# A nanobody against a STAS/SEC14 domain-containing protein

How do you cover a surface that is both greasy and charged? Our target, a STAS/SEC14 domain-containing protein from Hymenobacteraceae, presents helices on which nonpolar side chains lie among glutamates. Burying the former is generally favorable, but taking water away from a carboxylate costs energy.

Here is the target: MILFQNRLIVLEYRPGTDVLSVDWPSVSAYDLTEVERSLSTLVEYITNYDVKRLLIDSTKAVISPDLDMVEYQAIVTEFAYKLQKTRLQKSARIMHADLAREATSQQISEDISRKARLTVENRNFTDKAEALAWLTA

And here is our starting nanobody: ELQLVESGGGLVQAGGSLTVSCAASGRTIGLYWIGWSRQAPGKERELVAVILAMGFRFYADTVKGRFTISRDNAKNTLYLQMNSLKPEDTAMYYCAARNSSNHGIKYWGQGTQVTVSG

The predicted pose of the binder on its target:
Amino acid sequence: MILFQNRLIVLEYRPGTDVLSVDWPSVSAYDLTEVERSLSTLVEYITNYDVKRLLIDSTKAVISPDLDMVEYQAIVTEFAYKLQKTRLQKSARIMHADLAREATSQQISEDISRKARLTVENRNFTDKAEALAWLTA
Amino acid sequence: ELQLVESGGGLVQAGGSLTVSCAASGRTIGLYWIGWSRQAPGKERELVAVILAMGFRFYADTVKGRFTISRDNAKNTLYLQMNSLKPEDTAMYYCAARNSSNHGIKYWGQGTQVTVSG
Repeated sequence: MILFQNRLIVLEYRPGTDVLSVDWPSVSAYDLTEVERSLSTLVEYITNYDVKRLLIDSTKAVISPDLDMVEYQAIVTEFAYKLQKTRLQKSARIMHADLAREATSQQISEDISRKARLTVENRNFTDKAEALAWLTA
Repeated sequence: ELQLVESGGGLVQAGGSLTVSCAASGRTIGLYWIGWSRQAPGKERELVAVILAMGFRFYADTVKGRFTISRDNAKNTLYLQMNSLKPEDTAMYYCAARNSSNHGIKYWGQGTQVTVSG
């Protein structure tokens, strides 16, 4: 069931497994404001619908090399921090193969774990079926 | 209305250190994304470092390990400690802030010049 859709994201809910799914948006230098708004909308849906399990699929996302990485990292870190303030219990992310993107994603995860009480159990996966099995366990 | 005034710029030798400050008034900086951007002659403005309202810090790759952003909420002041300065760090340094909403409202100071010679 699609709960929300805009140019950048589609929020899909699976009632049978109680999983909210989102494909991570492809991001260009000109999209950062809309990325920030879309991630804020995702947090609102998680909060308002009391979502417990989140799947983030990063496998198809293309991140422009011209992107302001300081601003992008800040936006994603604020998003991940706001998730700690929801009732979300588990978040699984399916990683992109690009090692440079993975280093950035790992740094964001580490930064959050140092500054916040973790209320969300987070894991990274390379395989979607493993991610879903872990989310629903 | 948030107002921002930079100070502490000047001439410094390569390899040296300098701290620039941004004094804020009108509102508390702890509620904002607040940071430093720089603009060298003929170049576009570059975000160098930012502190989010919740305290996370981010740096451009060109300054990581050399620059440290900090804030003093009691003094309503933002700092940038710049170490191991290079001629490439020569720029006008601007203090900038926005709220954490996605509205994109930005407040800018007048800038302070940092010149690295040698």

Every complex we discuss is a computed model, and every binding outcome is a prediction drawn from such models. We compare each variant with the reference, meaning the best design so far.

## CDR2 and the helical face

We begin with F58V, in the binder's CDR2, where phenylalanine lies against target Q73, A74 and T77. In the prediction, this variant looks like a better binder than the start, and it becomes the reference.

Valine keeps target Q73 and A74 and trades T77 for V70. Elsewhere, binder L52 picks up target T77 and binder H103 reaches target T33, although binder W33 loses its hydrogen bond to target E78. The smaller side chain may let the surfaces settle together differently.

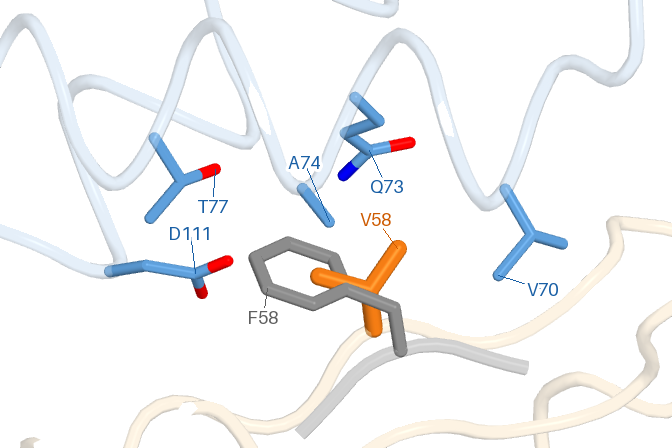
F58V beside target V70, Q73, A74, T77 and D111, with the old side chain gray, the new one orange and target residues blue. Dashes in these pictures mark polar contacts in a single prediction; the discussion ignores those that don't recur across predictions.

Next comes L52I, at the CDR2 leucine resting on target A74 and T77. This mutation makes predicted binding much weaker, so leucine stays. The variant has no reliable placement on the target, leaving us no contacts to interpret. Perhaps branching nearer the backbone fits poorly here.

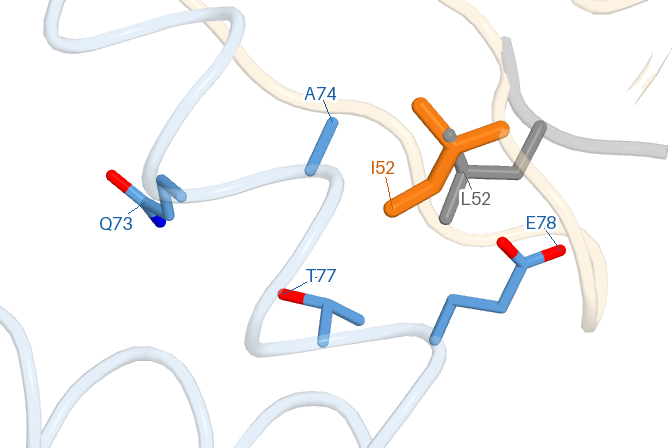
L52I laid onto the reference pose, with target Q73, A74, T77 and E78.

Now consider F56T. This CDR2 phenylalanine spans target T77, Y81, D111, I112 and K115. The computed verdict is a large loss, and we keep the reference. No dependable complex emerges, but threonine is plausibly too short and polar to replace a broad ring.

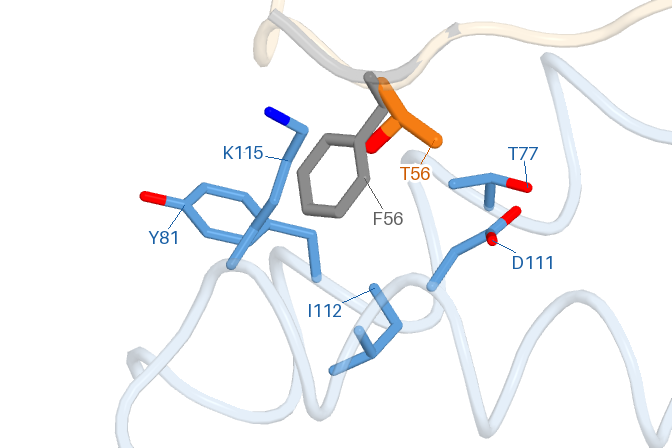
F56T superimposed on the reference pose, with target T77, Y81, D111, I112 and K115.

What about L52M together with F56Y? The binder's leucine touches target A74 and T77, and its phenylalanine the patch around target Y81 and I112. Were the binder to take on both, we would expect a severe loss of binding, so neither is retained.

The binding geometry is again uncertain. Methionine's flexibility or tyrosine's hydroxyl could be responsible, and we cannot separate them.

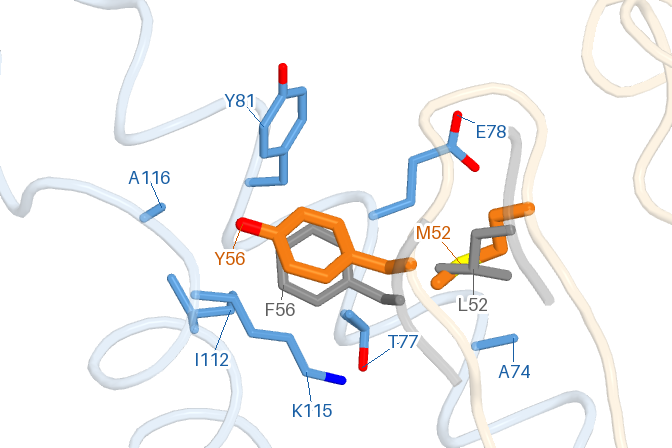
L52M and F56Y with target A74, T77, E78, Y81, I112, K115 and A116.

## The loops around the glutamates

In CDR3 we try H103N. The histidine leans on target T33 and E36 and hydrogen-bonds to the latter. Carrying H103N, the binder forms a weaker predicted interaction than the reference, so histidine remains. Asparagine finds no lasting contact, which suggests that hydrogen-bonding ability is insufficient without the ring's reach or shape.

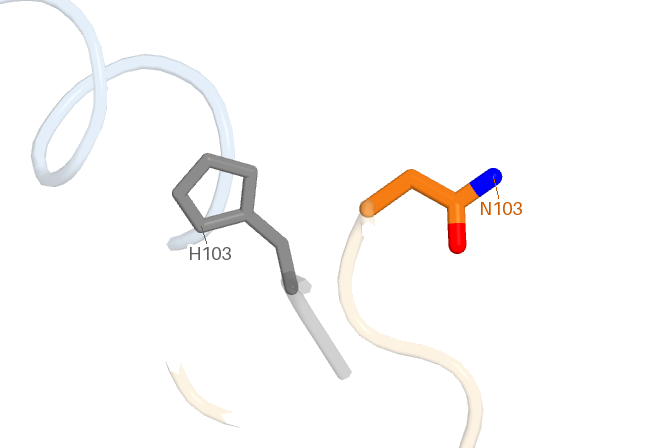
H103N with the old binder laid onto the new pose, and no target residue near enough to draw.

Now we pair A53H in CDR2 with N99R in CDR3. Neither original residue touches the target consistently. The modelled variant looks like a better binder than the reference, and both mutations go forward.

Binder H53 only grazes target E78, and R99 has no steady partner. Around them, however, binder R98 gains a salt bridge to target E71, binder S100 a hydrogen bond to target E78, and binder S101 a backbone hydrogen bond to target E36. Binder H103 lets go of target T33 and E36. A rearranged CDR3, or extra positive charge near an acidic surface, could explain the gain, but neither mutation can take the credit alone.

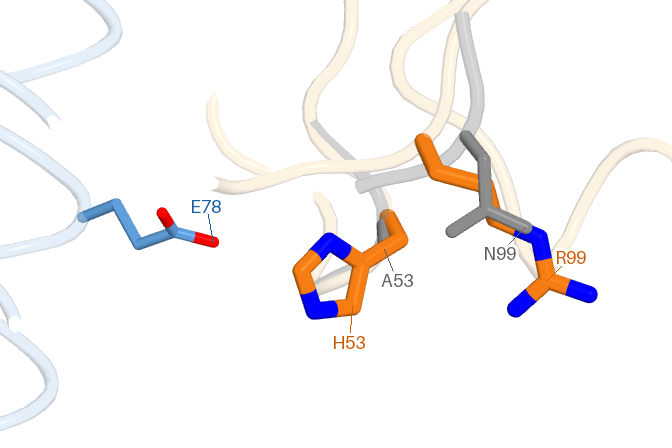
A53H and N99R with target E78.

Back in CDR2, M54S replaces a methionine lying against target E78 and Y81. It makes computed binding far weaker and is set aside.

Serine still touches Y81 but loses E78. The hydrogen bonds from binder S100 and S101 also disappear, while binder K106 gains a salt bridge to target E71. Methionine's long nonpolar chain probably supplies packing that also steadies the neighboring contacts.

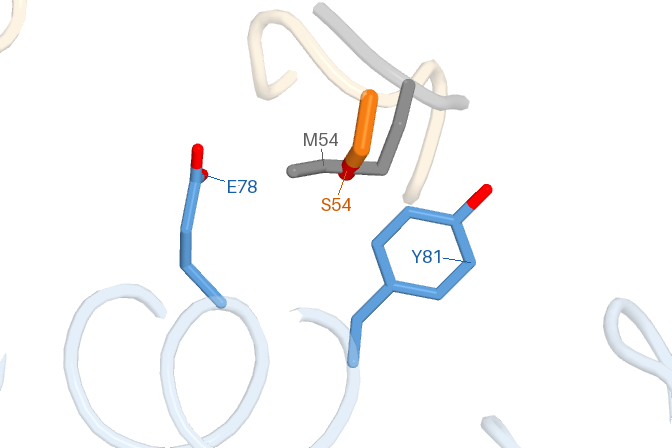
M54S with target E78 and Y81.

## CDR2 along the helix from V70 to E78

V58I adds a carbon to the binder side chain that meets target V70, Q73 and A74. The predicted call is essentially no change, so we stay with valine. Isoleucine touches the same residues, and apparently either branched hydrophobe suits this patch.

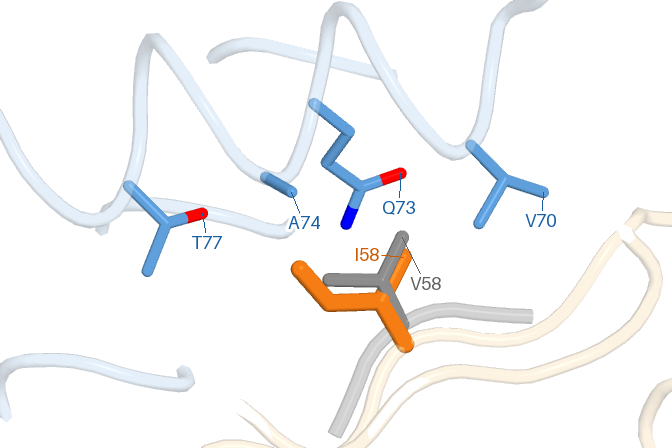
V58I with target V70, Q73, A74 and T77.

H53Y exchanges the CDR2 histidine that brushes target E78. Were the binder to adopt it, predicted binding would be about the same, and the reference stands. Tyrosine does hydrogen-bond to E78, but that bond may merely repay the cost of displacing water.

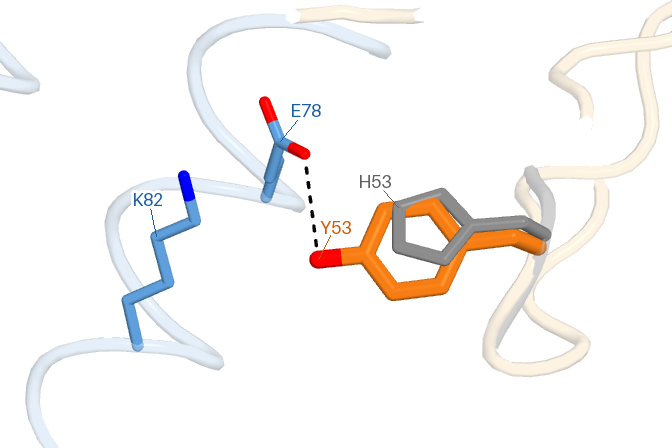
H53Y with target E78 and K82.

## CDR3 and the neighboring loops

S100I replaces the CDR3 serine that hydrogen-bonds to target E78. With isoleucine, the binder's modelled interaction is weaker than the reference's, so we keep serine.

Isoleucine has no persistent contact. The binder also loses the R98 bridge to target E71 and the S101 backbone bond to target E36, while its L47 and V50 gain packing on target D68 and V70, respectively. The serine hydroxyl seems to help hold CDR3 against the glutamates.

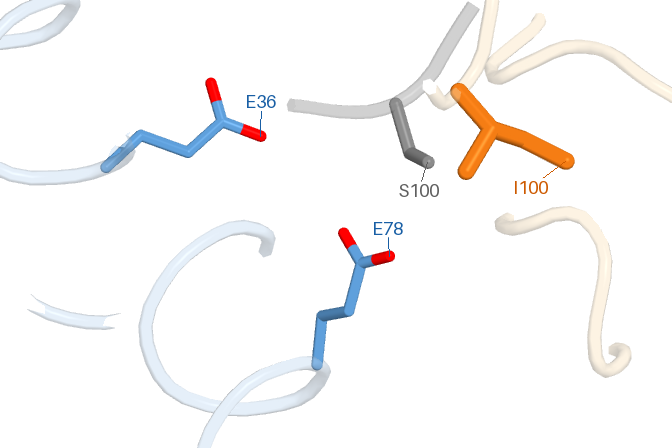
S100I with target E36 and E78.

The next variant combines W33V in CDR1 with K106H in CDR3. The tryptophan covers target A74, I75 and E78, while the lysine just skims target E71. In the prediction this looks like a far worse binder, and both mutations are dropped.

We get no trustworthy arrangement of the complex. Losing the large indole is a reasonable suspect, although this pair does not isolate it.

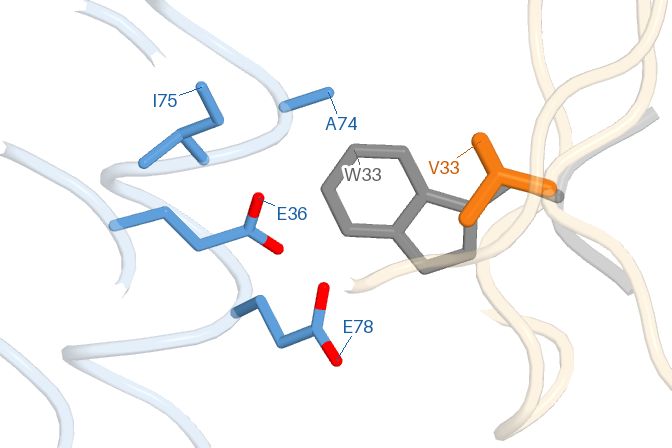
W33V with target E36, A74, I75 and E78.

Now take S101G. This CDR3 serine rests against target E36 and also makes a backbone hydrogen bond with it. The mutation makes predicted binding stronger, giving us a new reference.

Glycine gives up the packing but preserves the backbone bond. Binder H103 returns to the interface, hydrogen-bonding to target T33 and E36 and nestling against T33. Glycine's small size and backbone freedom may let the loop make these contacts together.

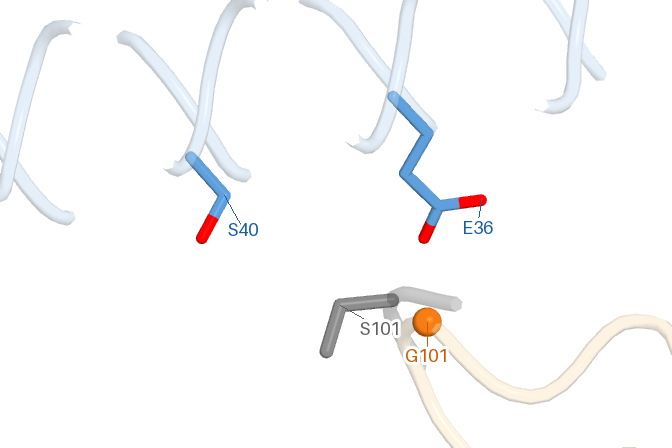
S101G with target E36 and S40.

Staying in CDR3, we combine R98K and G101Y. Arginine forms salt bridges with target E36 and E71, and glycine has its backbone bond to E36. The computed call is a large loss, leaving the reference in place.

Lysine reaches only E36. Tyrosine lies against target S40 and K82 and hydrogen-bonds to K82, but the backbone bond is gone. The new contacts apparently cannot compensate for a poorer hold on the glutamates, though either mutation could dominate.

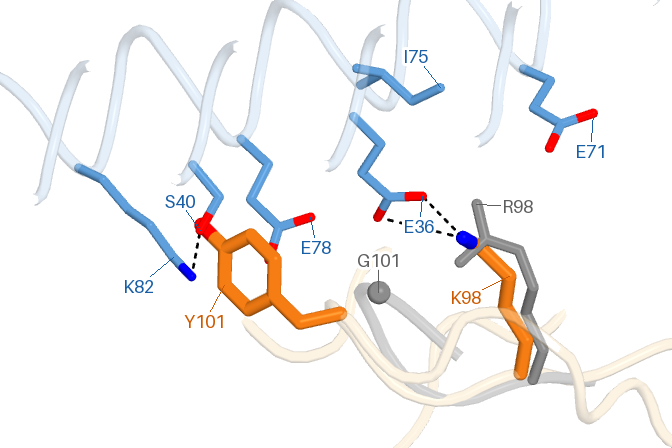
R98K and G101Y with target E36, S40, E71, I75, E78 and K82.

## CDR1 and CDR2 around E78

We now try M54S in the binder carrying G101, where methionine still contacts target E78 and Y81. Were this binder to take on serine, the expected result would be a large loss of binding, so methionine stays.

Serine again keeps only Y81. Binder L47 loses target E71, binder H103 loses its hydrogen bond to target T33, and binder R57 approaches the likewise positive target K115. These side effects differ from before, which points to the missing packing on E78 as a likely common cause.

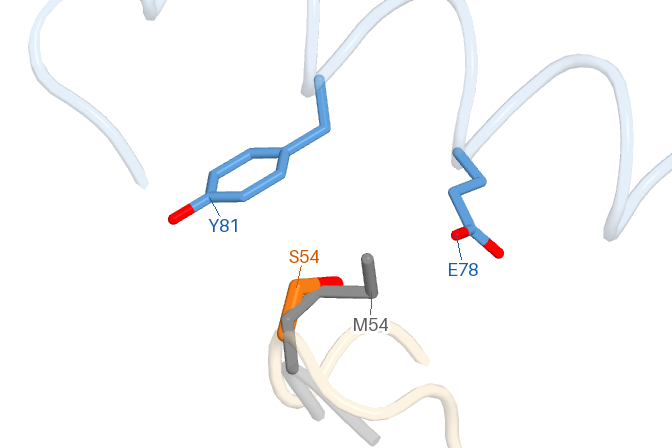
M54S beside target E78 and Y81.

W33L puts leucine where the CDR1 tryptophan meets target A74, I75 and E78. Carrying it, the binder is predicted to interact far more weakly than the reference, which we retain. The variant cannot be placed with confidence, but this time position 33 changes alone. We can infer that a smaller hydrophobe does not substitute for the broad, flat indole.

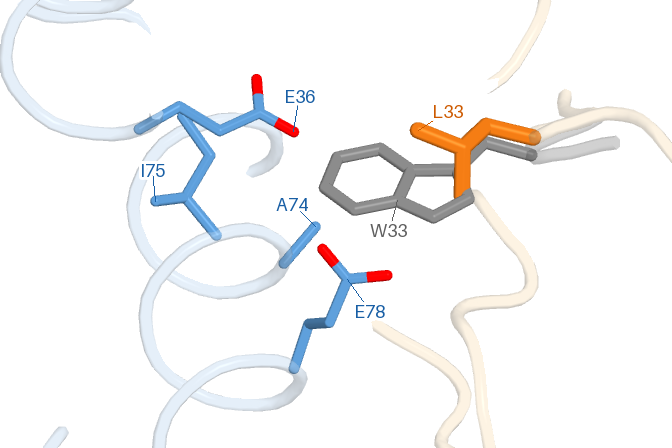
W33L overlaid on the reference pose, with target E36, A74, I75 and E78.

## The interface as a whole

Our best design carries A53H, F58V, N99R and S101G. It is predicted to bind far better than the start, and its interface is modelled with confidence.

Its sequence is: ELQLVESGGGLVQAGGSLTVSCAASGRTIGLYWIGWSRQAPGKERELVAVILHMGFRVYADTVKGRFTISRDNAKNTLYLQMNSLKPEDTAMYYCAARRSGNHGIKYWGQGTQVTVSG

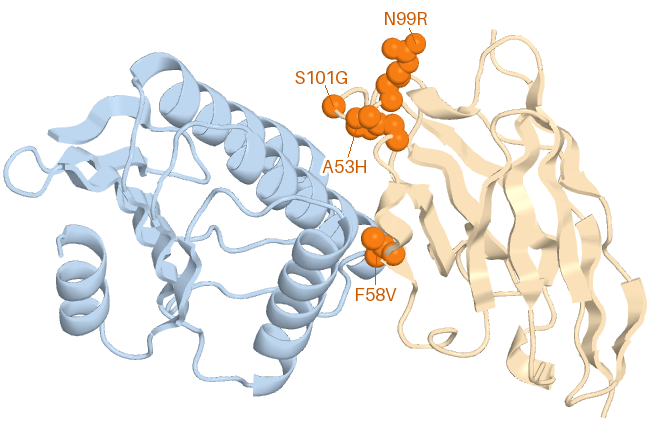
The whole final complex, with the target pale blue, the binder pale orange and side chains that differ from the start as orange spheres.

So what does this target want? The predictions favor a nonpolar cover over its helical face: the binder's indole at 33, leucine at 52, long methionine at 54, phenyl ring at 56, and valine or isoleucine at 58, with framework L47 alongside. Binder position 53 accepts histidine or tyrosine.

For the glutamates, they favor a polar CDR3: arginine at 98 to bridge target E36 and E71, a hydroxyl at 100 for target E78, glycine at 101 for a backbone bond to target E36, and histidine at 103 for target T33 and E36.

They argue against shrinking binder positions 33, 54 or 56, moving the branch at 52, and trading CDR3's bonds to the glutamates for extra bulk.